Redesigning an Antibody Fv Against the Enzyme PncC

The target was nicotinamide-nucleotide amidohydrolase PncC from Bacillota, an enzyme that removes the amide group from nicotinamide mononucleotide. The binder was an antibody Fv, a heavy-chain variable domain paired with a light-chain one. Every structure and every binding outcome described here was computed, and none was measured. Residues are numbered sequentially along each chain as shown.

Target sequence: MLGVRAETLEKFGAVSEECAREMAEGARSASGATWALSTTGVAGPSGGTPEKPVGLVFIGVAGPNSARAERFQFRGDRDWVRTLACQNALNLLRLELEKP

Starting binder sequence: VH: EVQLLESGGGLVQPGGSLRLSCAASGFTFSDYAMSWVRQAPGKGLEWVSTISDYGGYTYDAESVKGRFTISRDNSKNTLYLQMNSLRAEDTAVYYCAKSDDGGNPFFLFDEGTPWGQGTLVTVSS VL: QSALTQPRSVSGSPGQSVTISCTGTRSDIGENNYVSWYQQHPGKAPKVIIYDVSKRASGVPDRFSGSKSGNTASLTISGLQAEDEADYYCSAPDILTVLFGGGTKVTVL

Here is the predicted structure of the unmutated complex.
Amino acid sequence: MLGVRAETLEKFGAVSEECAREMAEGARSASGATWALSTTGVAGPSGGTPEKPVGLVFIGVAGPNSARAERFQFRGDRDWVRTLACQNALNLLRLELEKP
Amino acid sequence: EVQLLESGGGLVQPGGSLRLSCAASGFTFSDYAMSWVRQAPGKGLEWVSTISDYGGYTYDAESVKGRFTISRDNSKNTLYLQMNSLRAEDTAVYYCAKSDDGGNPFFLFDEGTPWGQGTLVTVSS
Amino acid sequence: QSALTQPRSVSGSPGQSVTISCTGTRSDIGENNYVSWYQQHPGKAPKVIIYDVSKRASGVPDRFSGSKSGNTASLTISGLQAEDEADYYCSAPDILTVLFGGGTKVTVL
């Protein structure tokens, strides 16, 4: 229900920069919030591939003027990956809020 | 051969500004996060700042936050550190270091890459 | 400021073993599989010698070994040689930062 386009999922999959950006945009639109965050990734311990290994996470941030996503390759177990993803999502939001 | 060469150090008065550069060669610069690490004379290592491979996000040590700005120019294979409002405690040798791949910018410094030789910054009146 | 605790110095005679400890929290060391060790000779840049707790970097002699028990990582130099006299730093990632130990001077007697 976040408005991720079918073309995006077909071309790039759920674990992708494009999907993360569209998820953040959709979350912002659906919630009416000023800012929204998204995460999509492979937390493990299984489910990775050479192209999308365990620990790969894309984090989207959407605001009034733009949306973007950033790629992270986290190391550690599933709990560490989830913690790092959460903290880095908040850091990306902080960086956006600190822009003039 | 991977090489990192820091420059731009020198003597500066408290409150002054200085810009450090690090010229990188021997690897695909845009694939990697980059870091600055400093060492005050006779002291240990202190991480300063890290920038992601595309510059999309940065991390700063609390001691430099708001005063130092890390940046990079991938077309010139060059890392920068803009240092403003310098204080005596910023006196150190500043090292440029290649981090792990761009998706994990500062958990590990790359084990196959020597750090640069460092550039000395002295903040003194 | 160091967040990881190392002894200020250790010493040994040639051929002996010395061990350098690096103690932190459960999250910084105990549950952290990404502890690294750096060697720094006087006037030189630091160089990584151990990564991922126990893996030797390329070109590092096998007399250098790393391990971890509880919240303490250890660097052991067996068969100590004169060129091993240097400063040694442990390092570990933390949330949004990189931690270094305060450094340990190894003296070869």

In its modelled pose, the starting design sat on a mixed surface of the target: a strand running from R68 to Q73, a loop from R75 to D77, and helical residues between D79 and L95. The heavy chain covered the strand and the far helix. The backbone of heavy-chain G56 hydrogen-bonded to target R68. Heavy-chain Y57 lay against target E70, F72 and L92, and its side chain hydrogen-bonded to the backbone of target R71. Heavy-chain Y59 hydrogen-bonded to target N88, and heavy-chain D100 formed a salt bridge with target R75. Heavy-chain G103 and N104 met target Q73. One feature looked unfavorable: heavy-chain K65 lay near target R94, which carries the same charge.

The light chain covered the loop and the near helix. Its N32 rested on target W80, its Y34 on target R75 and G76, its I95 on target L84 and Q87, and its L96 on target N91. This design was the first parent sequence.

The first mutant carried heavy-chain Y57F, in CDR-H2. Next to the parent sequence, it was predicted to bind the target far worse, and the parent was kept. Phenylalanine keeps the aromatic ring but lacks the hydroxyl, so the side-chain hydrogen bond to the backbone of target R71 could no longer form. That loss probably contributed. No reliable pose was modelled for the mutant, so its own contacts cannot be described.

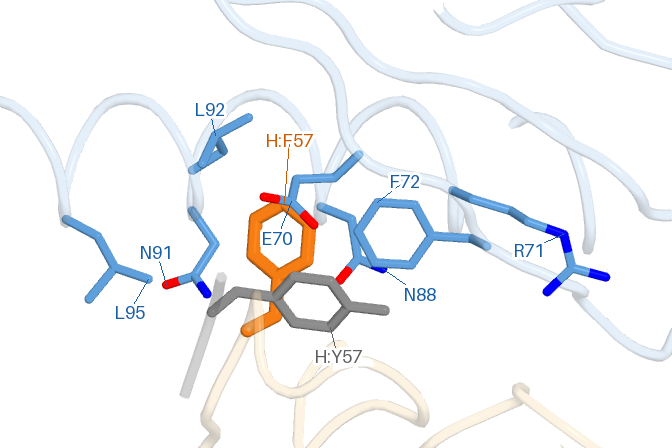
Heavy-chain Y57F, with the old side chain in gray, the new one in orange, and target E70, R71, F72, N88, N91, L92 and L95 in blue. These views use one predicted model apiece and draw its polar contacts as dashes; the text counts only contacts that most of the models share.

The next substitution was heavy-chain F107N, in CDR-H3. Computed scoring placed it far below the parent sequence, which stayed in place. Heavy-chain F107 had no steady contact with the target, and the mutant gave no trustworthy pose. The contacts therefore do not explain the loss.

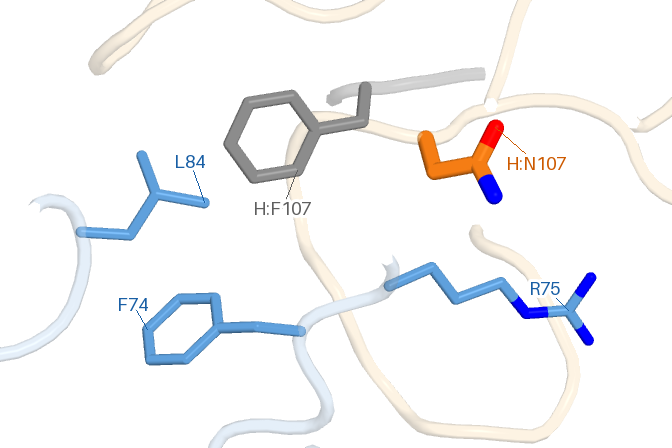
Heavy-chain F107N, with the old side chain in gray, the new one in orange, and target F74, R75 and L84 in blue.

At the same position, heavy-chain F107W was tried on the unchanged parent. Binding to the target was predicted to deteriorate greatly, and the substitution was dropped. Tryptophan is aromatic like phenylalanine but larger, so keeping an aromatic ring was not enough here. Again the mutant's pose was too uncertain to read, and the contacts offer no explanation.

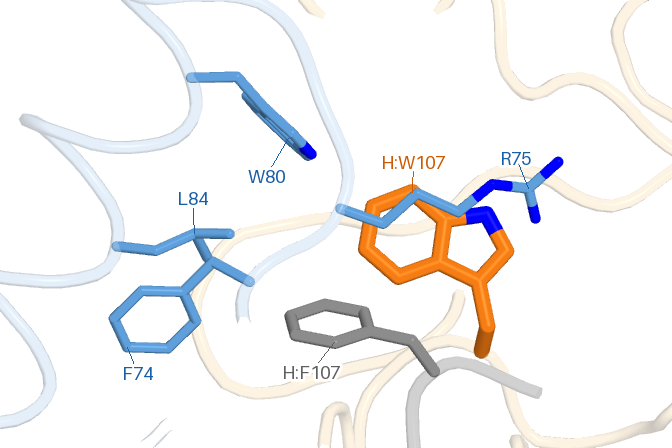
Heavy-chain F107W, with the old side chain in gray, the new one in orange, and target F74, R75, W80 and L84 in blue.

Light-chain N32T, in CDR-L1, came next. The binding call against the target was a predicted gain, and this mutant became the new parent sequence. Asparagine had rested on target W80, whereas threonine made only slight contact with it. The improvement thus came without a larger modelled contact, and the contacts do not account for it. Threonine does carry a methyl group that asparagine lacks, which may suit the neighborhood of a tryptophan better.

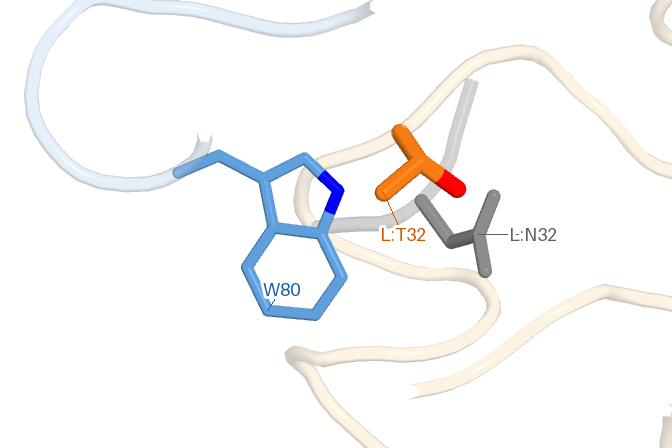
Light-chain N32T, with the old side chain in gray, the new one in orange, and target W80 in blue.

On that parent, heavy-chain Y57N + F107W were introduced together. Next to the parent sequence, the double mutant was predicted to bind far worse, and it was not carried forward. Heavy-chain Y57 had covered target E70, F72 and L92. Heavy-chain N57 kept only L92 among these and hydrogen-bonded to target N88 and N91 instead. Heavy-chain W107 made slight contact with target R75 and W80, while light-chain L96 lost its packing on target N91. A small polar side chain probably replaced the tyrosine's broad surface poorly, but the two effects cannot be separated.

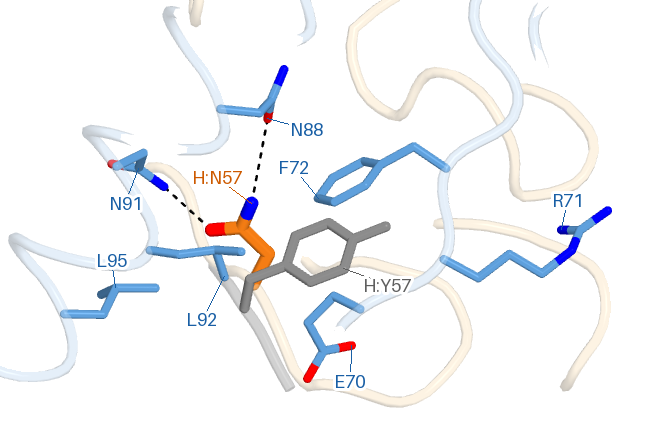
Heavy-chain Y57N, with the old side chain in gray, the new one in orange, and target E70, R71, F72, N88, N91, L92 and L95 in blue.

Heavy-chain G103D + F107I, both in CDR-H3, formed the next pair. Scoring against the target placed it about level with the parent sequence in predicted binding, so the parent stayed. Heavy-chain I107 lost the contact that F107 had made with target R75, and heavy-chain D103 met target Q73 only slightly. Elsewhere, heavy-chain D60 gained a salt bridge with target R94, while heavy-chain Y57 lost its packing on target L92. These gains and losses may have offset one another.

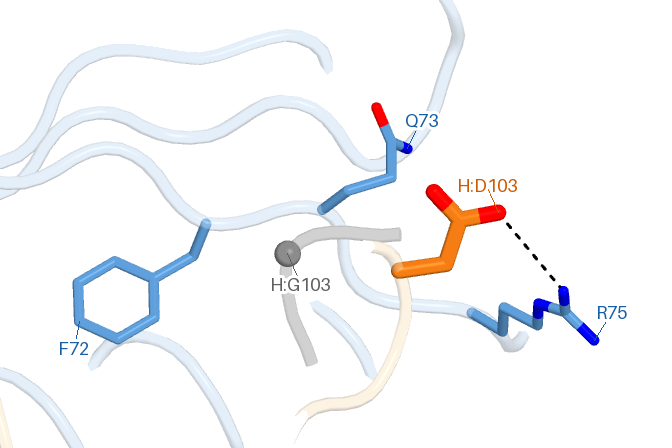
Heavy-chain G103D, with the old side chain in gray, the new one in orange, and target F72, Q73 and R75 in blue.

A further double mutant joined heavy-chain Y59H, in CDR-H2, to G102E, in CDR-H3. Binding to the target was predicted to deteriorate greatly, and the parent sequence was retained. Heavy-chain Y59 had hydrogen-bonded to target N88 and packed against it, but H59 made only slight contact with target N91. Heavy-chain E102 added little beside target Q73. Heavy-chain Y57 picked up hydrogen bonds to target N88 and N91, evidently without making good the loss. The smaller ring of histidine may have been part of the problem, though the pair leaves the blame undivided.

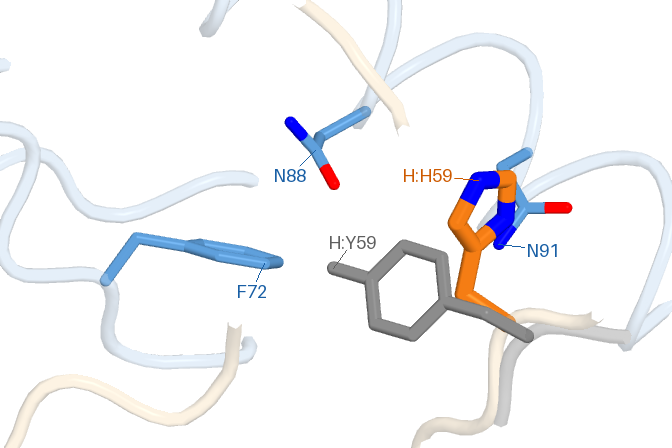
Heavy-chain Y59H, with the old side chain in gray, the new one in orange, and target F72, N88 and N91 in blue.

Heavy-chain G103M was then tested alone. The predicted binding call was essentially no change, and the parent sequence was kept. Glycine had only grazed target R71, F72 and Q73, while methionine lay against target R71. The added hydrophobic surface apparently brought no net advantage beside a charged arginine.

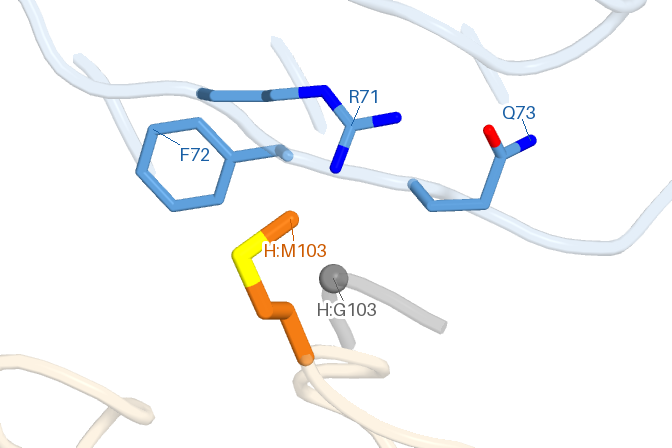
Heavy-chain G103M, with the old side chain in gray, the new one in orange, and target R71, F72 and Q73 in blue.

Heavy-chain Y57E returned to CDR-H2. Next to the parent sequence, this mutant was predicted to bind far worse, and it was set aside. The tyrosine had covered target E70, F72 and L92. Glutamate offers no aromatic surface for F72 and L92 and would bring a negative charge toward E70, which is also negative. Those changes probably hurt, although no dependable pose of the mutant was available to confirm it.

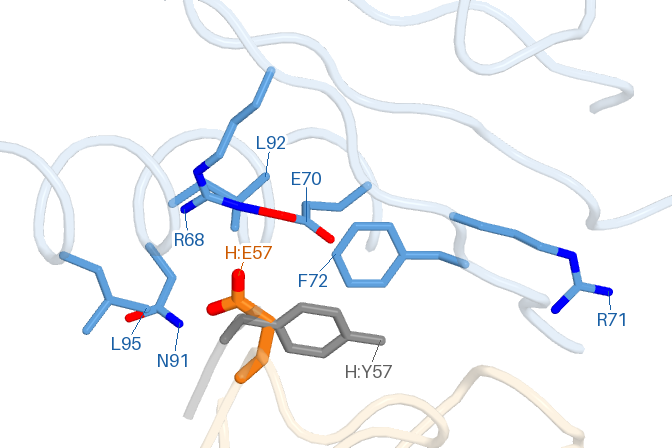
Heavy-chain Y57E, with the old side chain in gray, the new one in orange, and target R68, E70, R71, F72, N91, L92 and L95 in blue.

In the light chain, L96H altered CDR-L3. Scoring placed its predicted binding far below that of the parent sequence, which did not change. Light-chain L96 had packed on target Q87, N88 and N91. Histidine is more polar than leucine and probably a poorer filler for this contact, but the mutant's pose could not be modelled with confidence.

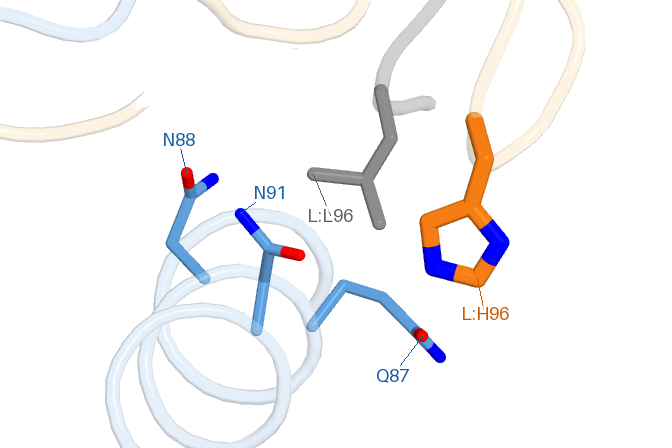
Light-chain L96H, with the old side chain in gray, the new one in orange, and target Q87, N88 and N91 in blue.

Heavy-chain G56M, in CDR-H2, and light-chain D94Q, in CDR-L3, were combined. Binding to the target was predicted to deteriorate greatly, and neither substitution was retained. The backbone of heavy-chain G56 had hydrogen-bonded to target R68, and light-chain D94 had touched target W80 only lightly. Methionine puts a long side chain where glycine had none, which may have disturbed the contact with R68. The mutant had no reliable pose, and the pair does not show which substitution did the harm.

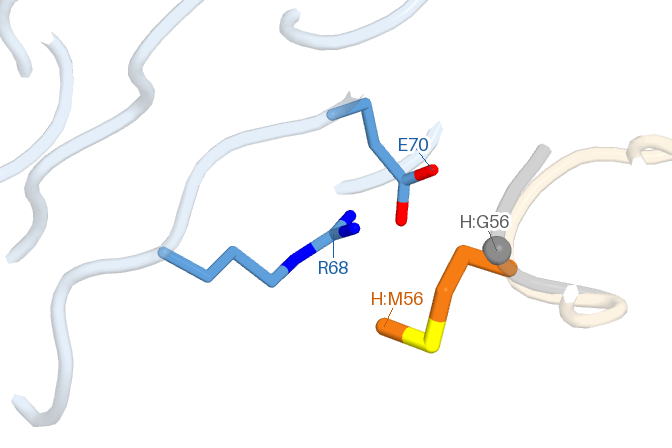
Heavy-chain G56M, with the old side chain in gray, the new one in orange, and target R68 and E70 in blue.

Heavy-chain F107V was the next single substitution. The predicted binding call was a large loss, and the parent sequence stood. Phenylalanine had packed on target R75 in this parent, and valine is much smaller. Yet isoleucine, paired with G103D, had also given up that contact and held level, so a lost contact with R75 is not a sufficient explanation. The valine mutant itself gave no confident pose.

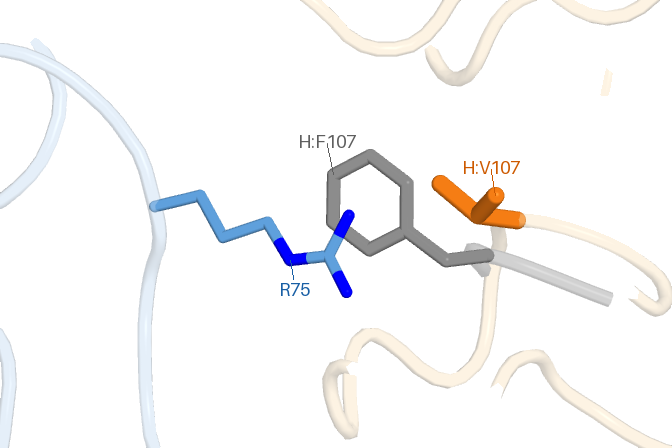
Heavy-chain F107V laid onto the earlier design's pose, with the old side chain in gray, the new one in orange, and target R75 in blue.

Heavy-chain Y57I + G102R followed. Next to the parent sequence, the pair was predicted to bind worse, and it was not adopted. Heavy-chain I57 still packed on target E70 and F72 and exchanged L92 for L95, while heavy-chain R102 only skimmed target R71. Isoleucine is hydrophobic but lacks the ring and hydroxyl of tyrosine, which may explain part of the loss. Heavy-chain R102, placed near an arginine of like charge, could also have contributed.

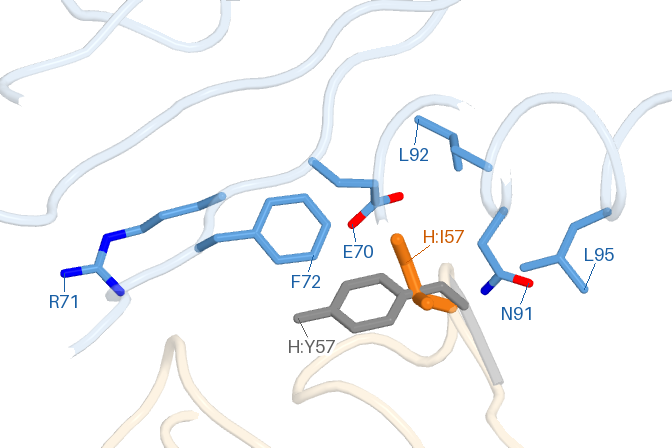
Heavy-chain Y57I, with the old side chain in gray, the new one in orange, and target E70, R71, F72, N91, L92 and L95 in blue.

Light-chain Y34H, in CDR-L1, was made on the same parent. Scoring placed its predicted binding far below the parent sequence, and the tyrosine was kept. That side chain had packed on target R75 and hydrogen-bonded to the backbone of target G76. Histidine has a smaller ring and no hydroxyl, so it probably could not replace both contacts. Its pose was too uncertain to check.

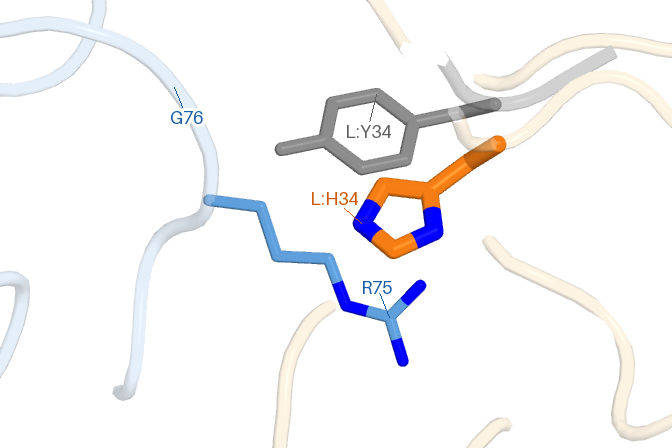
Light-chain Y34H laid onto the earlier design's pose, with the old side chain in gray, the new one in orange, and target R75 and G76 in blue.

Heavy-chain G103D was also tried without a partner. Binding to the target was predicted to persist about unchanged, and the parent sequence was kept. Heavy-chain D103 packed on target R71 and formed a salt bridge with it, and its backbone hydrogen-bonded to the backbone of target Q73. Opposite charges attract, yet these extra contacts brought no predicted gain, and the contacts do not show why.

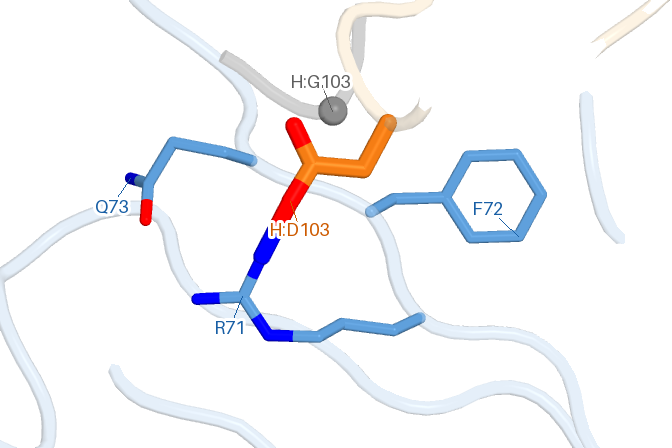
Heavy-chain G103D, with the old side chain in gray, the new one in orange, and target R71, F72 and Q73 in blue.

Light-chain E31R, in CDR-L1, and I95L, in CDR-L3, were introduced together. The predicted binding call was a gain, and the pair was carried into a new parent sequence. Light-chain E31 had lain near target D77, which carries the same negative charge, whereas R31 packed on target W80. Light-chain L95 kept the contact with W80 but lost the one I95 had made with target Q87. Removing the like-charge pairing probably helped, but the two substitutions were never separated.

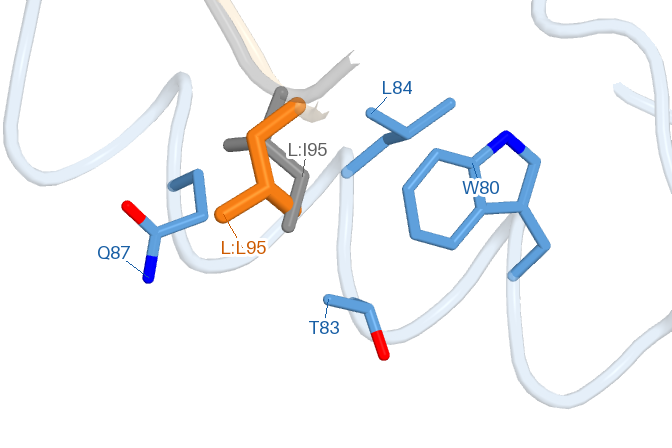
Light-chain I95L, with the old side chain in gray, the new one in orange, and target W80, T83, L84 and Q87 in blue.

On this parent, light-chain L96V was tested. Next to the parent sequence, it was predicted to bind far worse, and it was rejected. Leucine had packed on target Q87 and N91, while valine made only slight contact with Q87. New contacts from heavy-chain N104 to target Q73, heavy-chain F106 to target N88 and light-chain Y34 to the backbone of target G76 did not compensate. Valine is hydrophobic but shorter than leucine, and probably reached too little of this surface.

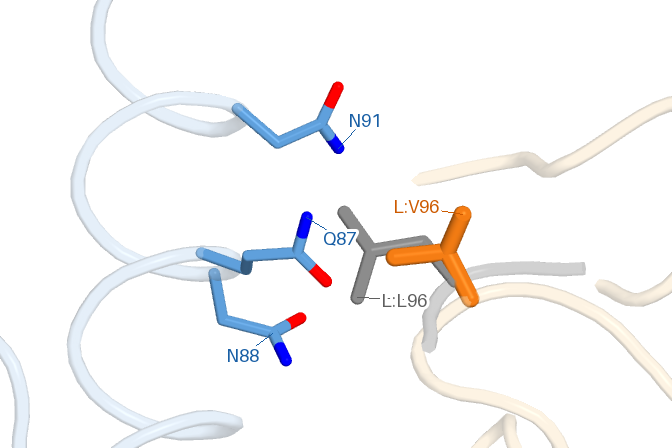
Light-chain L96V, with the old side chain in gray, the new one in orange, and target Q87, N88 and N91 in blue.

Heavy-chain F107V was then repeated on the newer parent. Scoring again placed predicted binding far below the parent sequence, which was retained. Here heavy-chain F107 had no steady contact with the target, and the mutant again lacked a dependable pose. The contacts leave this loss unexplained.

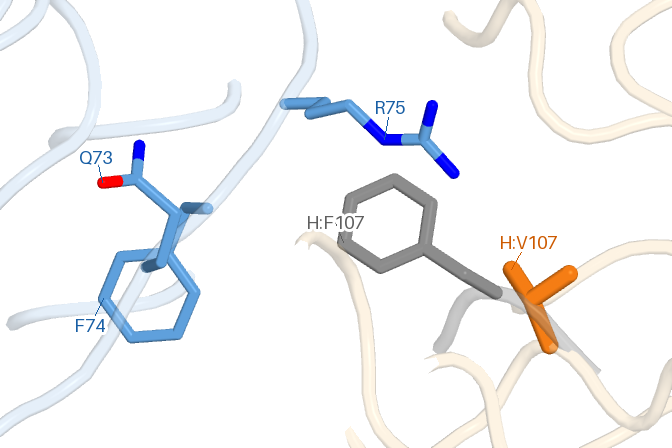
Heavy-chain F107V, with the old side chain in gray, the new one in orange, and target Q73, F74 and R75 in blue.

The best design overall was therefore the parent carrying light-chain N32T + E31R + I95L, with the heavy chain unchanged from the start. It was predicted to bind far better than the starting design, and its modelled interface was held with moderate confidence.

Final binder sequence: VH: EVQLLESGGGLVQPGGSLRLSCAASGFTFSDYAMSWVRQAPGKGLEWVSTISDYGGYTYDAESVKGRFTISRDNSKNTLYLQMNSLRAEDTAVYYCAKSDDGGNPFFLFDEGTPWGQGTLVTVSS VL: QSALTQPRSVSGSPGQSVTISCTGTRSDIGRTNYVSWYQQHPGKAPKVIIYDVSKRASGVPDRFSGSKSGNTASLTISGLQAEDEADYYCSAPDLLTVLFGGGTKVTVL

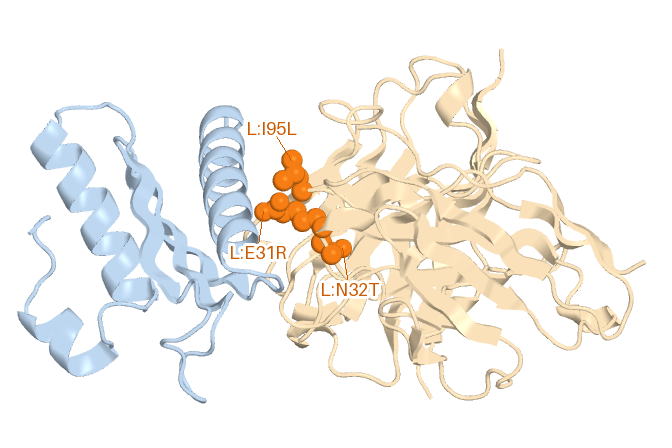
The whole final complex, with the target in pale blue, the binder in pale orange, and the side chains that differ from the start as orange spheres.

For this target, the predictions favor a heavy chain that keeps tyrosine at position 57, where an aromatic ring and a hydroxyl meet target E70, F72 and L92 and the strand beside them. Phenylalanine and glutamate each failed there alone, and asparagine and isoleucine failed in pairs. Tyrosine at heavy-chain 59, facing target N88, also looks worth keeping, though its replacement was tested only alongside another change. Glycine at heavy-chain 56 deserves the same caution. Heavy-chain 107 is best left as phenylalanine: asparagine, tryptophan and valine were all costly alone, for reasons the contacts do not reveal, and isoleucine held level only beside G103D. Heavy-chain 103 is tolerant, since aspartate and methionine changed little. Heavy-chain D100, paired with target R75, was never varied.

In the light chain, the predictions favor leucine at 96, which is both greasy and long enough for target Q87 and N91, and tyrosine at 34 for target R75 and G76. Around target W80 they favor threonine at 32, together with arginine at 31 and leucine at 95 as a pair whose shares of the gain remain unknown. What to avoid is a negative charge near target D77 or E70, and small or polar replacements for the large side chains that cover the strand and helix.